The target was a DNA-binding phage zinc finger domain-containing protein.

Target sequence: MSVNAGGPAEQPEGGSTGLAGGHRRREVAAALQVACPVPTCGAQPGQPCTIRRHHGPDARHRARIEVARPRKPQPAPWPVDGAGLLLLCQQCWQEISGDGYATANHRAAFMRGKALLAWRRDNPGVDVRRGPAPVPWRLVHRACDNGRRDDDFRIDARYLRNACQLLHLSVRLTGKQWVPNTDWAALVAHIMRASAAPEPETAAAAQRRAEAAKRAVPQEDQDG

Starting minibinder: SDEDDAGLPIPERKSRKAKRLRAEAIALMERLFYLQHAGREKDKAEIRQIQARLKEILAEYQAL

Computed backbone of the complex, before any changes:
């Protein structure tokens, strides 16, 4: 689900890093010079935004202010190996060439983190891999996501098109406190293995076998 | 290694380097998550080193 919850983006806010109203007024004035990107607003250059519960000649949607700011440069993707990544849907095992995403349940990741802490206190010295399992990432077509939940975190497949994008995303995700409670590294390995296969059908067959083997085998630590 | 690639055409050298960087990144992420889940004080320095190396790998990859 989109995080665009629709609240008015902008009221005059005094909370940003102690900057005085003069700096805020310059941002508002700069935002006036561009059209508002909010579709339901439609303000043209020179016109204030229409914002629910906030009116006035200085009204500006936050998105409009962001558009008026100088953009931070984005790293250019470098062509390496010449080919994009092969993204295989883990539900139907066909390529995601259009509408799809990588997804993991955000709330479950936090709950696993709490469960892991409790488990470690009860099992000192035991290998953590024998504790609560990480929350799985799923790579799926939108139409194949039968277990979709409102609190799922989703990364559109367009951000996973090549290895540079995947590495860039991975570095960013390792900075999020909830991501270590997931199997993100396993998803990266899955994508890289699929993309190294000589043909998509060979990659899909190998992945189906690996998934079937995971489900068929009880936990490896059925000690002796 | 970079030394073993000497004499290869530039695109092939870049391709081999890219494969090594990807493999290293995957192994480091797996190690990182394991260490973070283990939560041991003695591993904090290694965690920081892995995080730094992952950023270096990204920069090297982007420069290929």
């Amino acid at each position: 689900m989109s995080v665009n919850a629709g609240g008015p983006a902008e009221q005059p806010e005094g909370g940003s890093t102690g900057l005085a109203g003069g700096h805020r007024r310059r941002e508002v004035a700069a935002a006036l010079q561009v059209a508002c990107p909010v579709p339901t607003c439609g303000a043209q250059p020179g016109q204030p935004c229409t914002i629910r519960r906030h009116h006035g000649p200085d009204a500006r949607h936050r998105a409009r202010i962001e558009v008026a700011r100088p953009r931070k440069p984005q790293p250019a993707p470098w062509p390496v190996d010449g080919a994009g990544l092969l993204l295989l849907c883990q539900q139907c095992w066909q390529e995601i060439s259009g509408d799809g995403y990588a997804t993991a349940n955000h709330r479950a990741a936090f709950m696993r983190g709490k469960a892991l802490l409790a488990w470690r206190r009860d099992n000192p010295g035991v290998d953590v891999r024998r504790g609560p399992a990480p929350v799985p990432w799923r790579l799926v077509h939108r139409a194949c996501d039968n277990g979709r939940r409102d609190d799922d975190f989703r990364i559109d497949a367009r951000y996973l098109r090549n290895a540079c994008q995947l590495l860039h995303l991975s570095v960013r995700l390792t900075g999020k406190q909830w991501v270590p409670n997931t199997d993100w590294a396993a998803l990266v390995a899955h994508i890289m293995r699929a993309s190294a296969a000589p043909e998509p059908e060979t990659a899909a067959a190998a992945q189906r076998r690996a998934e079937a083997a995971k489900r068929a085998v009880p936990q490896e630590d059925q000690d002796g | 290694s970079d030394e073993d690639d000497a004499g290869l055409p530039i695109p092939e050298r870049k391709s081999r380097k890219a494969k090594r960087l990807r493999a290293e990144a995957i192994a480091l992420m797996e190690r990182l998550f394991y260490l973070q889940h283990a939560g041991r004080e003695k591993d904090k320095a290694e965690i920081r080193q892995i995080q730094a190396r992952l950023k270096e790998i990204l920069a090297e990859y982007q420069a290929l």

All structures and binding effects here were computed, not measured, and may be mistaken.

The first trial made Ser15Ala + Gln36Lys in the binder's first helix. Ser15 had grazed the target's Asp81, and Gln36 had rested against its Pro180. The pair ranked far better and became the parent sequence. Ala15 made no lasting contact, while Lys36 stayed against Pro180 and added a hydrogen bond to the target's Thr174 backbone. That bond may have helped, but neither substitution was tested alone.

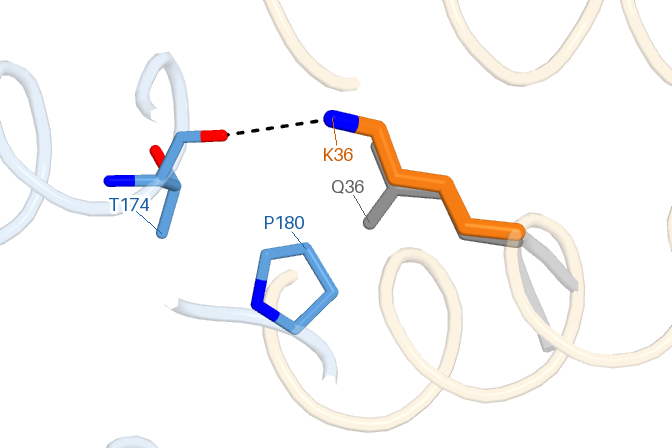
Gln36Lys beside target Thr174 and Pro180, with the old side chain gray, the new one orange and target residues blue. Throughout, dashed lines are the polar contacts of just the one model drawn; a bond that most other predictions lack is treated as absent in the text.

Trial 2, Lys55Ile, changed a second-helix residue that lay against the target's Val171. It ranked far worse, and no reliable bound arrangement emerged. Perhaps lysine's long, flexible chain suited this spot in a way that short, branched isoleucine could not.

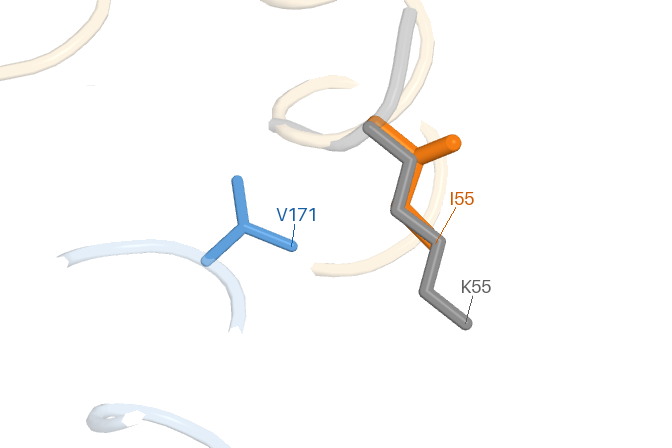
Lys55Ile, overlaid on the parent's pose, near target Val171.

Trial 3 combined His37Tyr + Gln51His + Ala63Gln. His37 had hydrogen bonded with the target's Arg112, Arg120 and Pro180 and touched its Leu116 and Val128. Gln51 had brushed target Thr174, and Ala63 had no regular partner. This variant ranked worse. Tyr37 leaned on Arg112, Leu116 and Val128 without any hydrogen bonds, His51 settled against Thr174, and Gln63 stayed free. The lost bonds or tyrosine's bulk could have been responsible, as could either accompanying substitution.

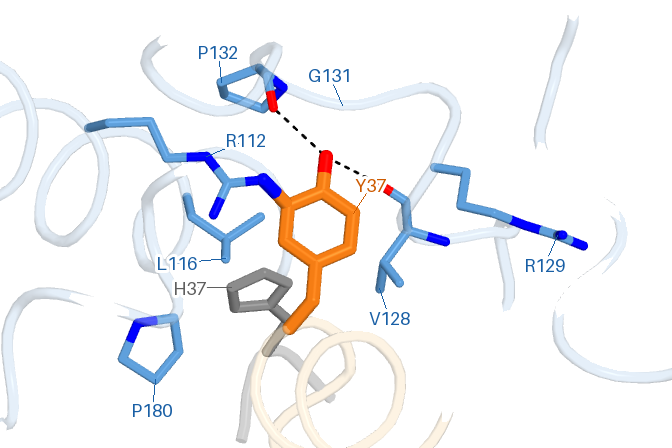
His37Tyr among target Arg112, Leu116, Val128 and Pro180.

Trial 4 tried Ala63Ile alone, near the binder's end, where alanine had made no lasting target contact. The ranking was worse. Isoleucine found no partner either, and the binder's distant His37 lost touch with target Val128. The local contacts did not explain the result.

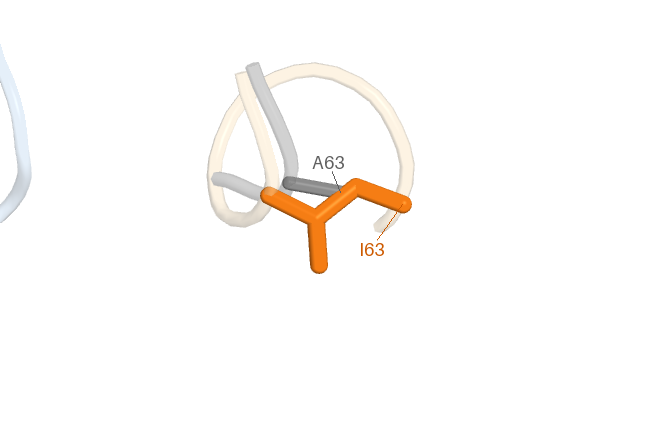
Ala63Ile, with no target residue near enough to draw.

In trial 5, Lys36Gln + Glu56Gln replaced the lysine bonded to the target's Thr174 backbone and a glutamate outside the interface. It ranked worse than the parent sequence. Gln36 still met target Pro180 but lacked the hydrogen bond, and Gln56 remained unengaged. Either the missing bond or the altered surface charges might have mattered.

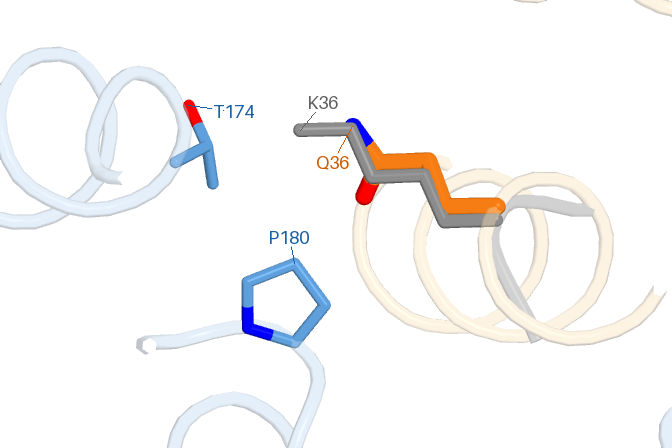
Lys36Gln next to target Thr174 and Pro180.

Trial 6 was Ala38Ile, at a residue whose backbone hydrogen bonded to the target's Arg120. The design ranked worse. That bond survived, but binder Tyr34 and His37 lost their respective contacts with target Arg129 and Val128, while binder Met29 and Gln62 picked up target Ala185 and Cys164. The larger side chain may have nudged the helix away from the Val128 patch.

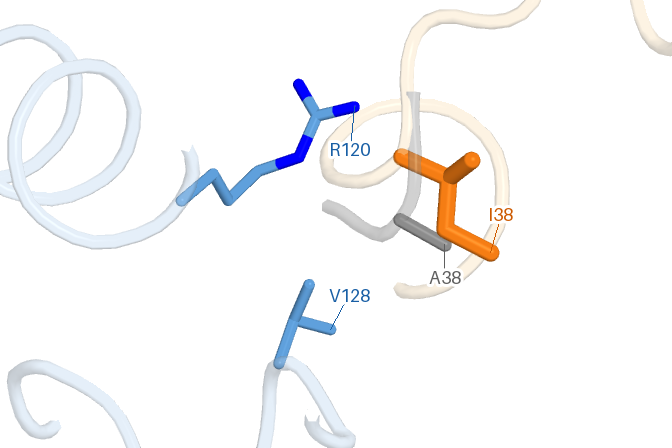
Ala38Ile with target Arg120 and Val128.

Trial 7 brought Lys14Val + Arg22Phe + Met29Leu. Lys14 had no steady partner. Arg22 had formed a salt bridge with the target's Asp81 and touched its Met192, and Met29 had spanned target Ser170, Thr174 and Val188. Together the substitutions ranked worse. Val14 skimmed target Val80, and Phe22 reached a broad nonpolar patch of target Trp78, Ala163, Leu166, Leu167, Val188 and Met192. However, the salt bridge was gone, Leu29 kept only Ser170, and binder Phe33 lost Thr174. These losses plausibly outweighed the new packing.

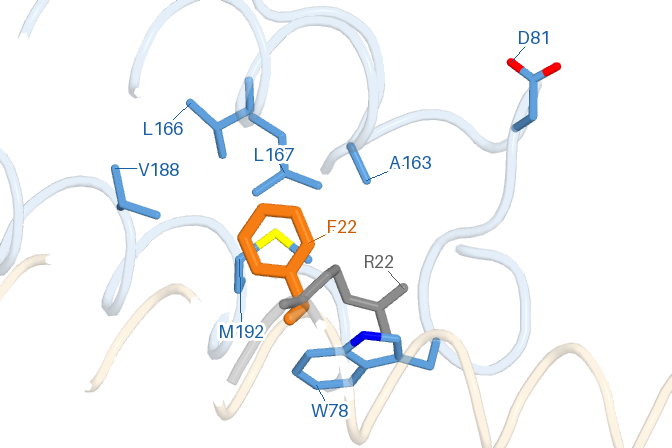
Arg22Phe amid target Trp78, Asp81, Ala163, Leu166, Leu167, Val188 and Met192.

Trial 8, Tyr61Ala, changed a second-helix residue that covered the target's Ala163, Cys164 and Leu167. It ranked far worse, and the binder could not be placed with confidence. A methyl group probably could not fill the surface that the aromatic ring had occupied.

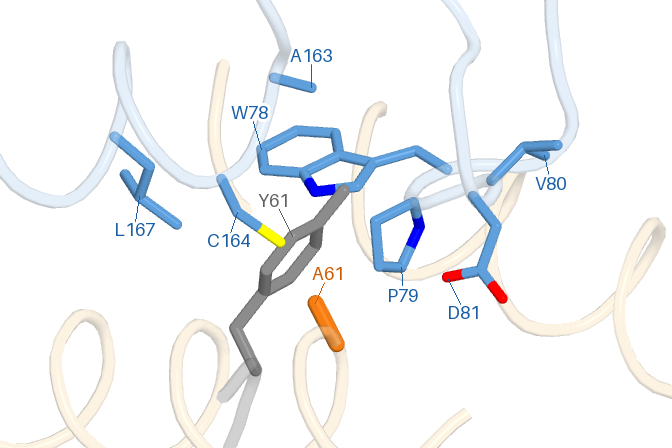
Tyr61Ala near target Trp78, Pro79, Ala163, Cys164 and Leu167.

Trial 9 made His37Thr, exchanging the histidine that touched target Leu116 and Val128 and bonded with target Arg112, Arg120 and Pro180. This ranked better and was carried forward as the parent sequence. Thr37 simply nestled against Leu116 and Pro180. Binder Ala38 gained target Val128 and binder Met29 gained target Ala185, although binder Ile26 lost target Met192. Histidine's hydrogen bonds were evidently dispensable. A smaller residue may have let the helix seat more closely, which would also fit the earlier result with tyrosine.

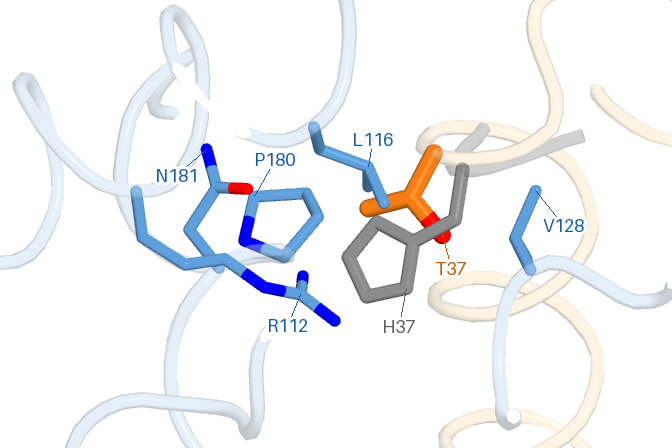
His37Thr among target Arg112, Leu116, Val128, Pro180 and Asn181.

Trial 10 paired Glu30Leu + Thr37Tyr. Glu30 had only grazed the target's Ala185, while Thr37 had sat against its Leu116 and Pro180. The result ranked far worse, with no dependable pose to inspect. Crowding at position 37 was a reasonable suspect, though Leu30 could not be cleared.

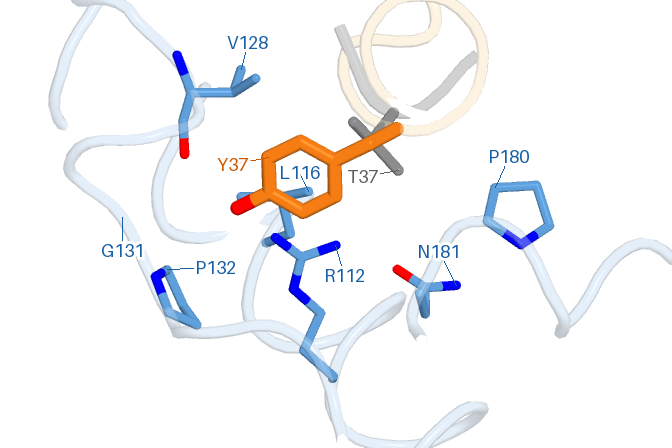
Thr37Tyr, overlaid on the parent's pose, with target Arg112, Leu116, Val128 and Pro180.

Trial 11, Lys36Gln + Lys42Glu, replaced one lysine bonded to target Thr174 and another with no lasting contact. It ranked about the same, and the parent sequence was kept. Gln36 again held target Pro180 without the hydrogen bond, Glu42 found no partner, and binder Ile26 regained target Met192. The Lys36 bond therefore seemed inessential here, unless the other changes compensated.

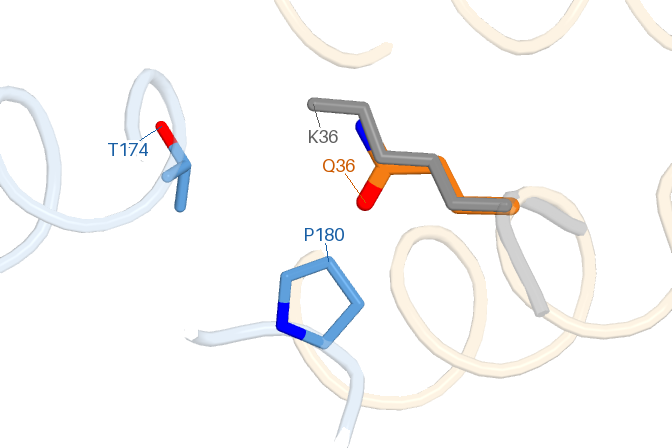
Lys36Gln alongside target Thr174 and Pro180.

Trial 12 introduced Ile26Trp + Tyr34Trp + Gln62Tyr. Ile26 had contacted the target's Val188 and Ala189, Tyr34 its Val128 and Arg129, and Gln62 its Trp78. The trio ranked far worse and yielded no trustworthy complex. Enlarging three interface residues may have spoiled the fit, but their effects could not be separated.

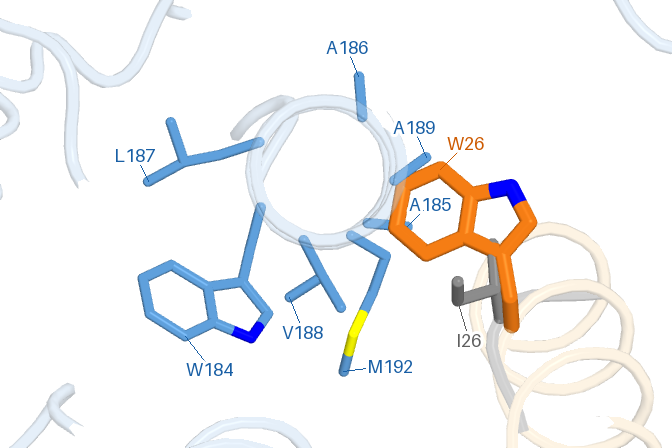
Ile26Trp, overlaid on the parent's pose, facing target Ala185, Val188, Ala189 and Met192.

Trial 13 tested Met29Gln + Glu30Leu + Gln51Leu. Met29 had lain across the target's Ser170, Thr174, Ala185 and Val188, whereas Glu30 and Gln51 had merely brushed Ala185 and Thr174, respectively. This set ranked far worse, leaving the binder's placement uncertain. Burying a polar amide in methionine's place was one possible cause. Leu30, shared with trial 10, was another.

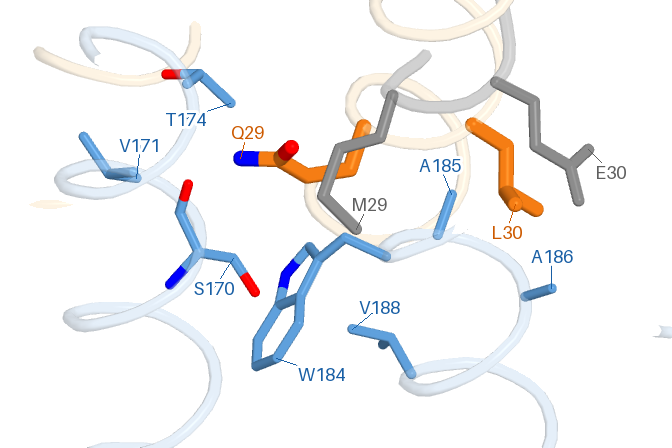
Met29Gln + Glu30Leu opposite target Ser170, Thr174, Ala185, Ala186 and Val188.

Trial 14 made Ile10Leu + Arg22Met + Glu30Phe. Ile10 had been outside the interface, Arg22 by now touched only target Met192, and Glu30 grazed target Ala185. Ranking better, this variant became the parent sequence. Leu10 stayed free, Met22 bridged target Ala163 and Met192, and Phe30 lay over target Ala185 and Ala186. Binder Ile26 recovered Met192, while binder Gln62 lost target Trp78. A flat ring over small alanines and a flexible methionine in a nonpolar patch both made chemical sense, though neither was isolated.

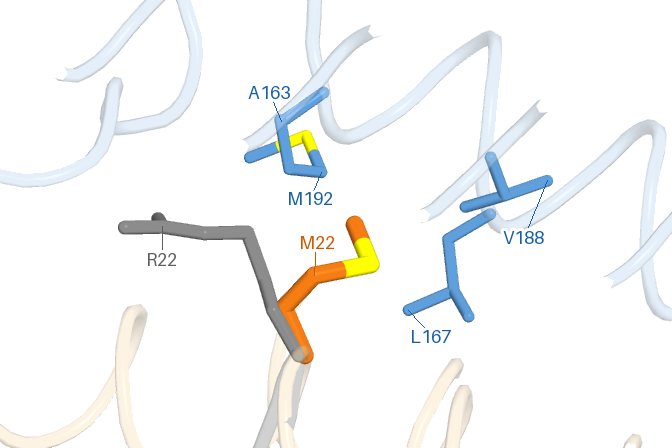
Arg22Met with target Ala163, Leu167, Val188 and Met192.

Trial 15 combined Lys36Gln + Thr37Asp + Gln62Arg. Lys36 had bonded to target Thr174. Thr37 had touched target Leu116 and Pro180, with a backbone bond to target Arg120, and Gln62 had skimmed target Cys164 and His168. The ranking was essentially unchanged, so the parent sequence stood. Gln36 gave up its bond, Asp37 formed a salt bridge with target Arg112, and Arg62 bonded to His168 and met target Trp78. Elsewhere some packing was added, but binder Ala38 lost its bond to Arg120. Gains and losses may have cancelled, especially as charged groups must shed water to pair.

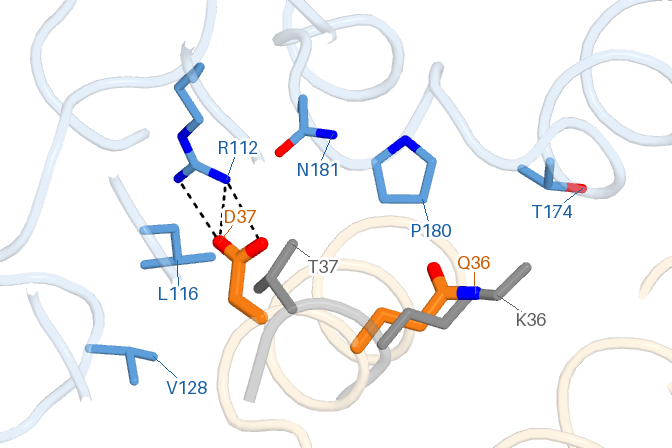
Thr37Asp + Lys36Gln among target Arg112, Leu116, Val128, Thr174 and Pro180.

The best design overall came from trial 14. It carried Ile10Leu + Ser15Ala + Arg22Met + Glu30Phe + Gln36Lys + His37Thr, ranked far better than the start, and had a confidently predicted interface.

Final sequence: SDEDDAGLPLPERKARKAKRLMAEAIALMFRLFYLKTAGREKDKAEIRQIQARLKEILAEYQAL

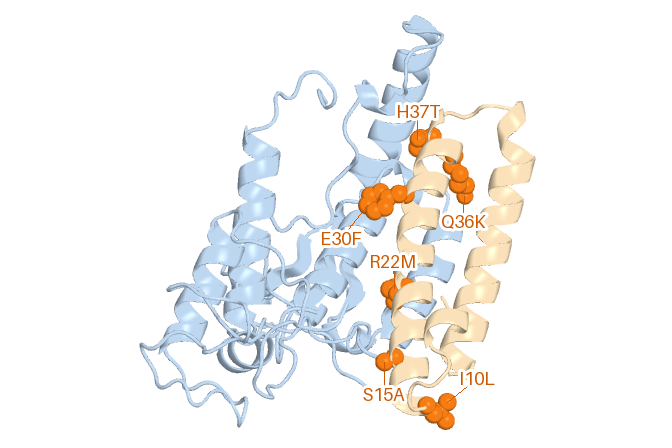
The whole final complex, with the target pale blue, the binder pale orange and side chains that differ from the start as orange spheres.

Against this target, the predictions favored a largely nonpolar face on two helices. On the binder's first helix, Met22, Ile26, Met29 and Phe30 covered the target's stretch from Ala185 to Met192. Leu32 and Phe33 met target Thr174, with Phe33 extending to target Pro180 and Trp184, and Tyr34 lay on target Val128 and Arg129. On the second helix, Leu58 and Tyr61 shared target Leu167, and single substitutions supported keeping the aromatic ring at 61 and lysine at 55.

The predictions also favored small side chains at binder positions 37 and 38, namely threonine and alanine. Lysine at 36 offered a hydrogen bond of less certain value. They disfavored isoleucine at 38, 55 or 63 and alanine at 61. On the weaker evidence of combined substitutions, they also argued against tyrosine at 37, leucine at 30, replacing Met29, and enlarging 26, 34 and 62 together.